# Editing an antibody Fv against a Symmachiella helix-turn-helix protein

The starting design is an antibody Fv modelled against a helix-turn-helix protein from Symmachiella. Its heavy chain rests mainly on helices, while its light chain reaches the neighbouring loops. All structures and binding effects here are computer predictions, not measurements.

Target sequence: MAYVEAGDIQEILDSLKIRAAELARRTHVSRSYLSHLLSGRKSNPSKLWALQVLQLCREEHLEGIAERIQQRVEPAKSEN

Starting design: VH: EVQLVESGGGLVQPGGSLRLSCAASGFTSTFVLMHWVRQAPGKGLEWVAATDPEIGFTTYADSVKGRFTISADTSKNTAYLQMNSLRAEDTAVYYCARGSPKPYLLMAYWGQGTLVTVSS VL: DIQMTQSPSSLSASVGDRVTITCRASQSYGYNLAWYQQKPGKAPKLLIYSADKLASGVPSRFSGSRSGTDFTLTISSLQPEDFATYYCQQYFNTFTFGQGTKVEIK

A model of the two together, with the target as the first chain:
């Protein structure tokens, strides 16, 4: 499972009412990089980009998306 | 005011271990990356490791992976670098650096550095 | 992996000169590039983030730009206090510094 799925990206765009180009700008990647993630042509985003998306989601109070991304970036090890 | 203070540097034999500390003060409670960056005498900067302890994130440069461990104690606002299996090429001034909430990944604040010398 | 090639390794310039330093990325990735200044015996200082955004308290004679895979730091009118070593850093997939550019003032 990728750190950020195409569905997560679409949910962010819809929730913030922004275009993909604006999300690429705010997370400091090229438009083509983000376009490839949305189309599924690329399915393995960088971990650092995922952290920037996570921080953006927290700033924008997208807590459900943020929790999903956080669990994928550094899943907690089983306790007990 | 904002301050980062490294400690724990010194002289150590090859194969030895050393633990560095970075005490942070004057920061508000936020989620940020803490970094270690090193600089060998007369050489350029080399990033070593980073952590965001609030989410359990850690990452390492390939040159130190498996030998160094970054950690933090958020209750003490202190980051640590445990260095094992030290080599001569690990000789450097080690800087602690901290990001800010915007942008999250940058090294906006730096300490003064602590010298680690690995020599027979 | 993104490799950063910084050039030149050193340069000499006079006060008032326009100075340009370049970092080239091995592939296109976006705007996650920073520039740092380091004076002898001091910790680095952040100058530019997001390729072209000026950090707080940094003089306006410093600017950054991106064209494709080429990132440029420009000092529009070199001052005596600008004698330092300058580093670029990519922070897209890791935290890779360039090799540094030493600026010497005549």
């Amino acid at each position: 499972m990728a750190y950020v799925e195409a569905g997560d990206i679409q949910e962010i765009l819809d929730s913030l009412k922004i275009r993909a180009a604006e999300l690429a700008r705010r997370t400091h990647v090229s438009r083509s990089y983000l376009s490839h993630l949305l189309s599924g042509r690329k399915s393995n985003p960088s971990k650092l980009w995922a952290l920037q998306v996570l921080q953006l989601c927290r700033e924008e109070h997208l807590e459900g998306i943020a929790e999903r991304i956080q669990q994928r970036v550094e899943p907690a090890k089983s306790e007990n | 005011e904002v301050q980062l203070v490294e400690s724990g540097g010194g002289l150590v034999q090859p194969g030895g271990s050393l633990r560095l500390s970075c005490a942070a003060s004057g920061f508000t409670s936020t989620f940020v990356l803490m970094h270690w960056v090193r600089q060998a005498p007369g050489k350029g900067l080399e990033w070593v490791a980073a952590t965001d302890p609030e989410i359990g994130f850690t990452t390492y440069a390939d040159s130190v992976k498996g030998r160094f461990t970054i950690s933090a104690d958020t209750s003490k606002n202190t980051a640590y670098l445990q260095m094992n299996s030290l080599r001569a090429e690990d000789t450097a001034v080690y800087y602690c650096a901290r990001g800010s909430p915007k942008p999250y990944l940058l090294m906006a604040y730096w300490g003064q550095g602590t010298l680690v010398t690995v020599s027979s | 992996d993104i490799q950063m090639t910084q050039s030149p390794s050193s340069l000499s310039a006079s006060v008032g000169d326009r100075v340009t330093i370049t970092c080239r990325a091995s592939q296109s990735y976006g705007y996650n590039l920073a520039w740092y200044q380091q004076k002898p015996g001091k910790a680095p200082k952040l100058l530019i983030y997001s390729a072209d955004k000026l950090a707080s308290g940094v003089p306006s004679r410093f600017s950054g730009s991106r064209s494709g895979t080429d990132f440029t730091l420009t000092i529009s009118s070199l001052q005596p206090e600008d004698f330092a070593t300058y580093y670029c850093q990519q922070y897209f997939n890791t935290f890779t510094f360039g090799q540094g550019t030493k600026v010497e003032i005549k």

H: and L: mark the binder's heavy and light chains, each numbered sequentially. Unprefixed residues belong to the target.

In CDR-H2, H:I55 meets Q70 and H:F57 covers K47, L51, V73 and E74. CDR-H3 lays H:Y104 against L51 and Q55, and H:L105 against Q52. L:Y31, L:N32 and L:S50 surround H28. In CDR-L3, L:F92 sits against V29, Y33 and S46, and L:F95 against L48.

## The heavy-chain loops and the helical face

Step 1 tries H:G56R + L:A55Q, with a neutral predicted effect. The CDR-H2 glycine grazes E74 and the arginine merely grazes P75, while neither CDR-L2 residue keeps a target contact. The starting design remains the baseline, the best design so far, on which each step builds.

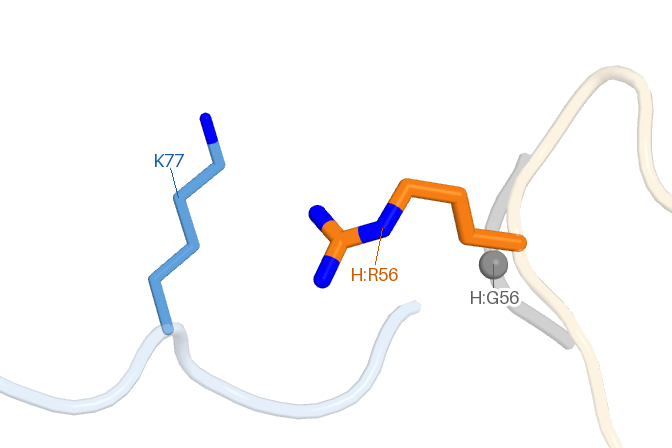
H:G56R near target K77, with the old side chain gray, the new one orange and target residues blue. Here and below, any dashes link polar atoms that lie close in one sampled model; the text follows the consensus of the predictions, so the two can differ.

Step 2, H:E54L + H:L105T, has a strongly negative predicted effect. The variant cannot be placed reliably on the target. H:E54 has no stable contact to lose, so shortening the leucine that lies against Q52 is the likelier cause, though the edits are not separated.

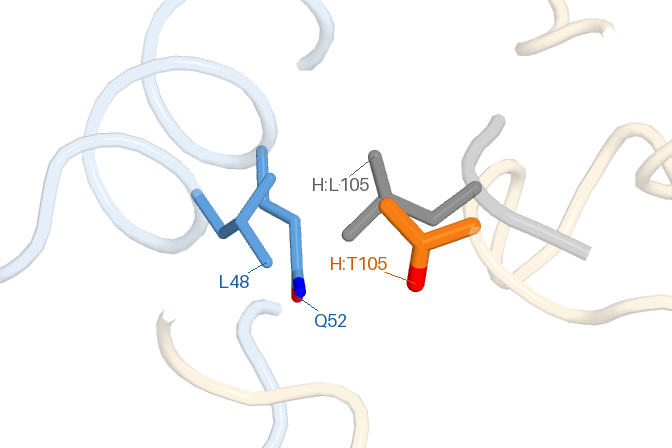
H:L105T with target L48 and Q52.

In step 3, H:F31S is predicted to be neutral. A glancing contact between this CDR-H1 ring and Q55 becomes a serine hydrogen bond. Such bonds compete with water, which may explain the lack of gain, and the phenylalanine stays.

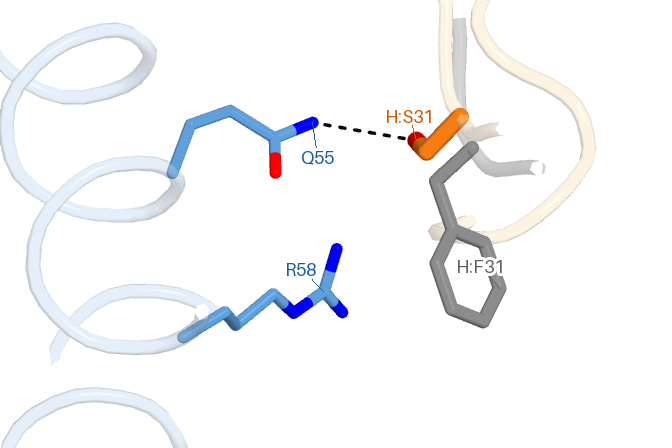
H:F31S with target Q55 and R58.

For H:G56Q + H:L105D in step 4, the predicted effect is strongly negative. No dependable binding arrangement emerges. Both polar replacements of H:L105 thus appear in failing pairs, suggesting that the spot beside Q52 prefers a hydrophobic side chain. Losing glycine's backbone freedom near E74 could also contribute.

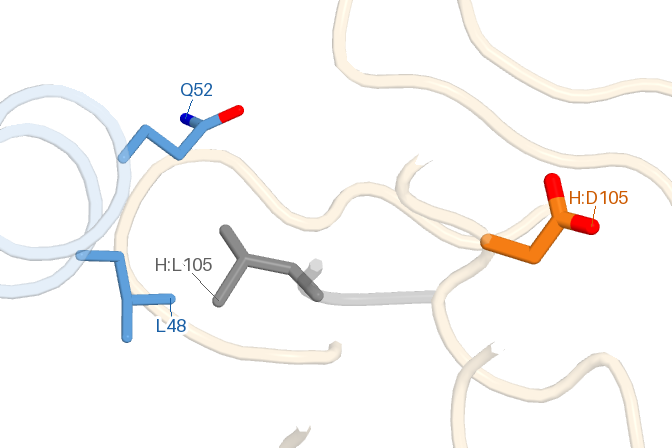
H:L105D laid onto the earlier design's pose, with target L48 and Q52.

Step 5 combines H:I55F + L:F92H, and the prediction is sharply negative. One edit adds bulk beside Q70, and the other puts a more polar ring against V29 and Y33. The resulting placement is too uncertain to show whether crowding or lost packing matters.

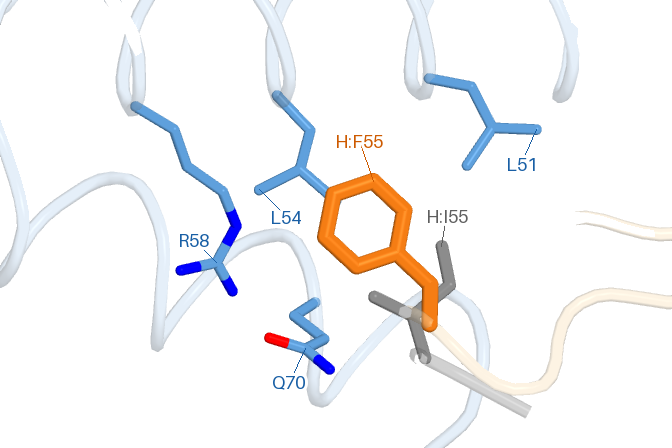
H:I55F with target L51, L54, R58 and Q70.

H:P101L + H:Y104A, step 6, has a large negative predicted effect. The proline originally skims Q55 and E59, and the tyrosine covers L51 and Q55. Removing a backbone restraint and a large ring together may unsettle CDR-H3, but there is no trustworthy complex to inspect.

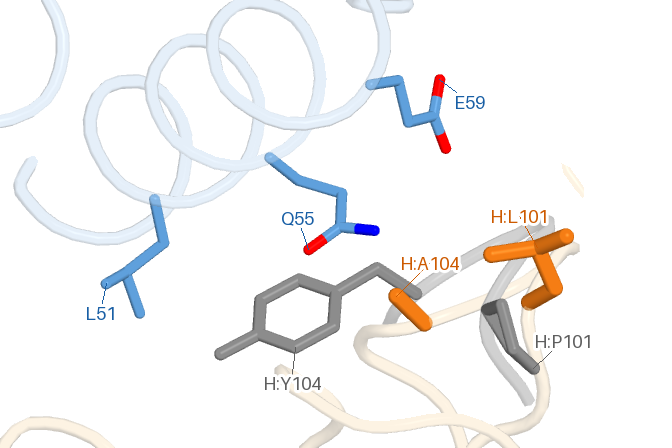
H:P101L + H:Y104A with target L51, Q55 and E59.

## CDR-L1 and target H28

Step 7 makes the single edit L:N32S, and the predicted effect is strongly positive. Asparagine simply rests against H28. Serine hydrogen-bonds to the H28 backbone through both its own backbone and its side chain. Nearby, L:Y91 gains packing and a hydrogen bond with H28, while L:S50 switches from hydrogen bonding to packing.

The smaller side chain probably lets the target loop settle closer, where backbone groups can pair. This design becomes the baseline.

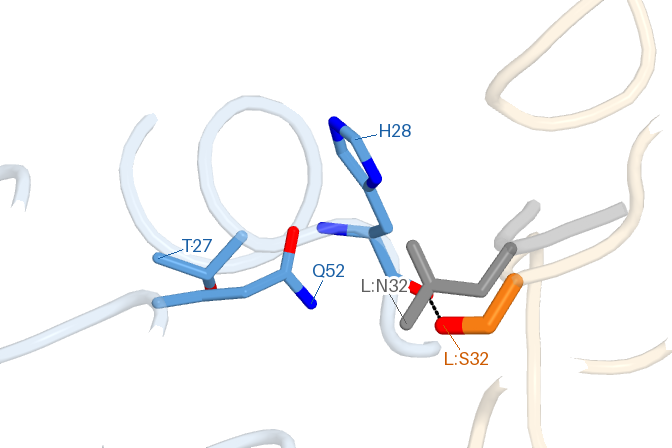
L:N32S with target T27, H28 and Q52.

## CDR-H2 and the aromatic contacts of both chains

In step 8, H:G56R + H:Y104F has a negative predicted effect. Where glycine only brushes E74, arginine forms a salt bridge with it and a hydrogen bond to the P75 backbone. Phenylalanine keeps the tyrosine's contacts with L51 and Q55. These attractive-looking contacts do not explain the decline, and the pair is dropped.

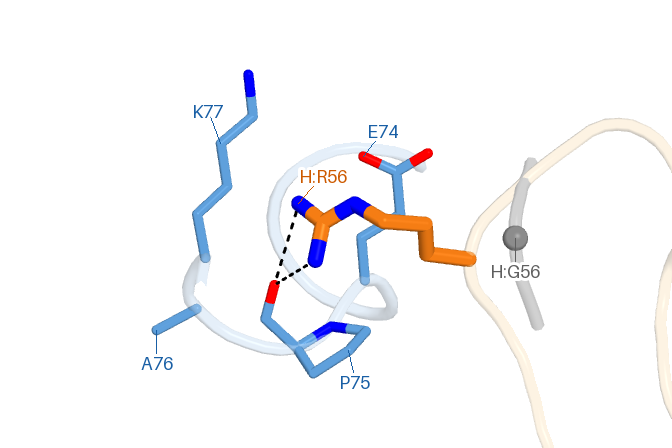
H:G56R with target E74, P75, A76 and K77.

Step 9, H:F57Y + L:F92Q, comes out strongly negative in the prediction. The tyrosine retains K47 and L51 and adds E74. The glutamine keeps the backbone hydrogen bond to S46 but loses the ring's packing against V29, Y33 and S46. That lost hydrophobic cover is a plausible cause, although neither edit is tested alone.

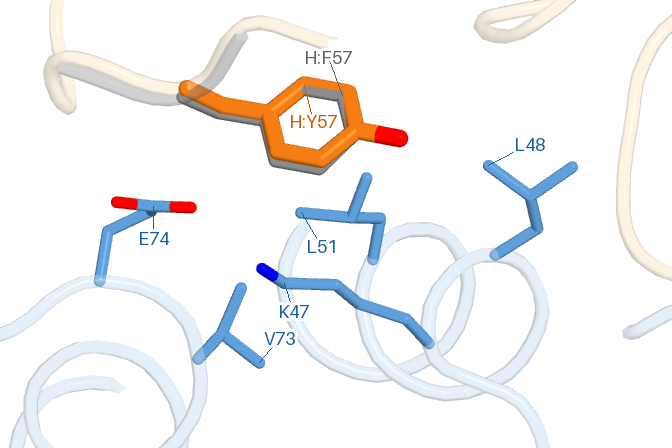
H:F57Y with target K47, L48, L51, V73 and E74.

Step 10 tests H:Y104F alone, with a strongly negative predicted effect. Both rings lie against L51 and Q55, so the contacts leave the cost of removing the hydroxyl unexplained. The milder loss in step 8 suggests that H:G56R partly offsets it.

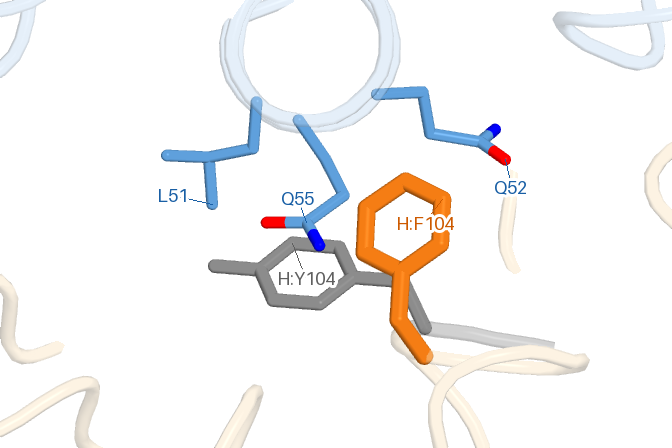
H:Y104F with target L51, Q52 and Q55.

H:I55V in step 11 leaves predicted binding about unchanged. The shorter side chain touches L54 instead of Q70, while H:E54 gains a backbone hydrogen bond with Q70 and H:F57 reaches L48. This looks like an even exchange, and isoleucine is retained.

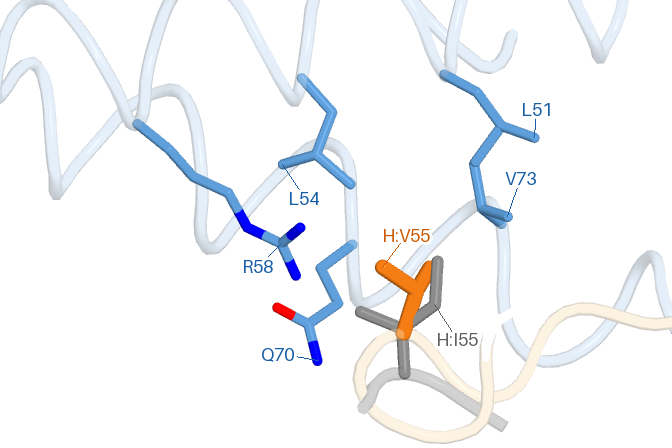
H:I55V with target L51, L54, R58, Q70 and V73.

With L:Y91L in step 12, the predicted effect is negative. The CDR-L3 tyrosine both presses against H28 and hydrogen-bonds to it, whereas leucine only grazes L48. L:S50 reverts from packing to hydrogen bonding with H28. The edit apparently undoes part of the arrangement from step 7, so tyrosine stays.

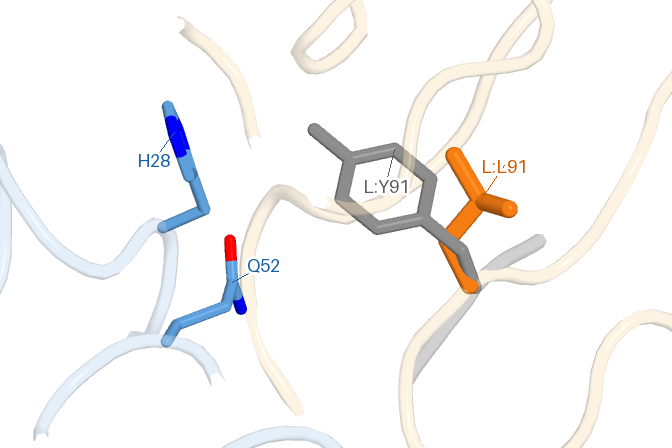
L:Y91L with target H28 and Q52.

Step 13 pairs H:D52L + H:Y104F, for a positive predicted effect. The CDR-H2 aspartate has no lasting target contact, while leucine lightly touches L51. The phenylalanine adds Q52 to L51 and Q55. Elsewhere, H:F31 settles against L54 and Q55 and H:E54 forms a salt bridge with R58, although H:L105 loses L48.

Because H:Y104F alone does badly on the same baseline, H:D52L makes the difference here. Removing a charge near hydrophobic L51 may help the heavy chain seat itself, but whether leucine would also help with tyrosine retained is untested. Both edits enter the baseline.

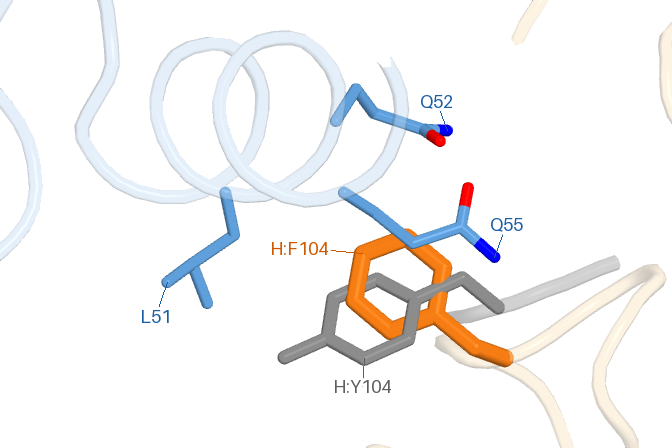
H:Y104F with target L51, Q52 and Q55.

## The light-chain loops around Y33, L48 and R25

The predicted effect of step 14, L:Y29V + L:F92L, is positive. In CDR-L1, a backbone hydrogen bond with S30 gives way to a faint valine contact with H28. In CDR-L3, leucine gives up packing against V29 and S46 but keeps Y33 and the backbone bond to S46. H:L105 regains L48.

Unlike glutamine in step 9, leucine preserves a hydrophobic contact with Y33, which may be enough at this position. The contacts do not clearly explain the gain, and neither edit can be credited alone. Both are carried forward.

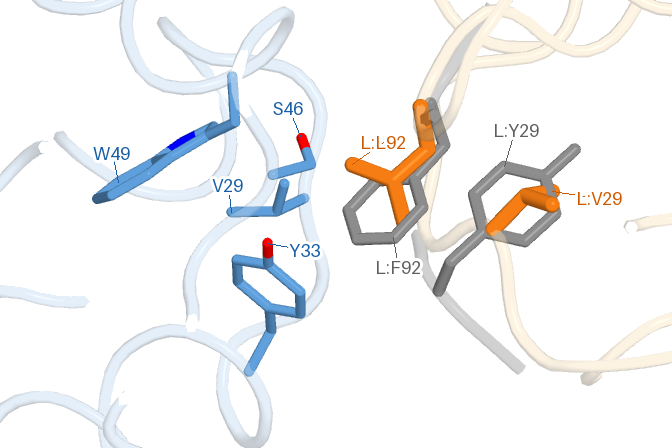
L:Y29V + L:F92L with target V29, Y33, S46 and W49.

Step 15, H:L33I + L:T94G, has a neutral predicted effect. The CDR-H1 edit loses a marginal contact with L51, and glycine in CDR-L3 skims L48 just as threonine does. Neither side chain seems to contribute much, and the baseline stands.

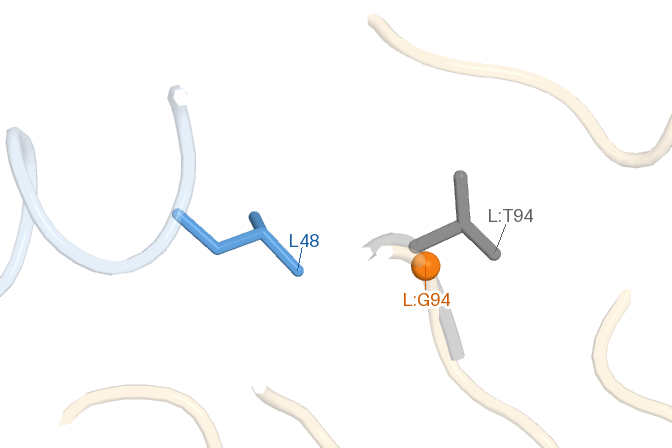
L:T94G with target L48.

For L:D52S + L:T94G in step 16, the prediction is neutral. The CDR-L2 serine loses aspartate's salt bridge with R25, and L:Y31 and L:S50 also lose contacts with that arginine. However, L:K53 no longer sits close to R25, so relief from charge repulsion may balance the losses. Glycine again only brushes L48, and neither edit is kept.

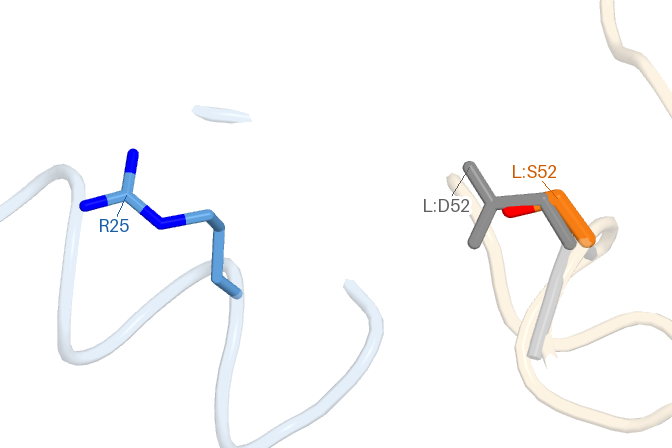
L:D52S with target R25.

## The whole interface

The best design is the one from step 14, carrying H:D52L + H:Y104F + L:Y29V + L:N32S + L:F92L. Its predicted binding is far better than the starting design's, and its interface is modelled with confidence.

Final design: VH: EVQLVESGGGLVQPGGSLRLSCAASGFTSTFVLMHWVRQAPGKGLEWVAATLPEIGFTTYADSVKGRFTISADTSKNTAYLQMNSLRAEDTAVYYCARGSPKPFLLMAYWGQGTLVTVSS VL: DIQMTQSPSSLSASVGDRVTITCRASQSVGYSLAWYQQKPGKAPKLLIYSADKLASGVPSRFSGSRSGTDFTLTISSLQPEDFATYYCQQYLNTFTFGQGTKVEIK

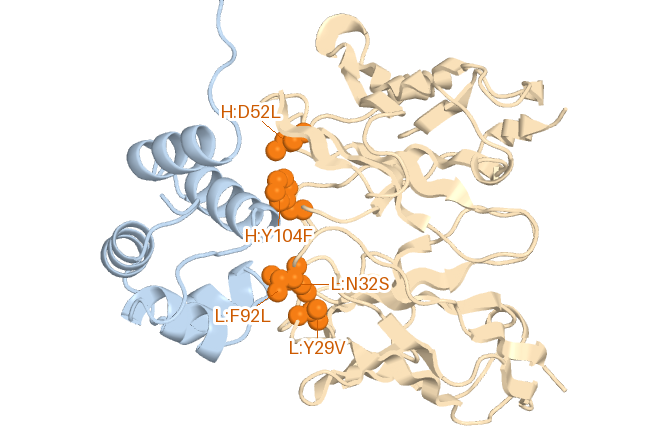
The final complex, with the target pale blue, the binder pale orange and side chains that differ from the start as orange spheres.

Around H28, the predictions favor a small hydrogen-bonding residue at L:32 and tyrosine at L:91, with L:Y31 pairing to the target backbone. Against Y33, they favor a hydrophobic side chain at L:92, where leucine serves alongside L:Y29V.

On the helical face around L48, L51, Q52 and Q55, they favor nonpolar cover from H:F57, H:L105, L:F95 and an aromatic ring at H:104. Phenylalanine at H:104 is favored only together with leucine at H:52.

The predictions argue against losing the L:Y91 ring and, less certainly because the edits come in pairs, against polar residues at H:105 or L:92 and alanine at H:104. Salt bridges at the rim appear to matter less than a close fit around H28 and the helices.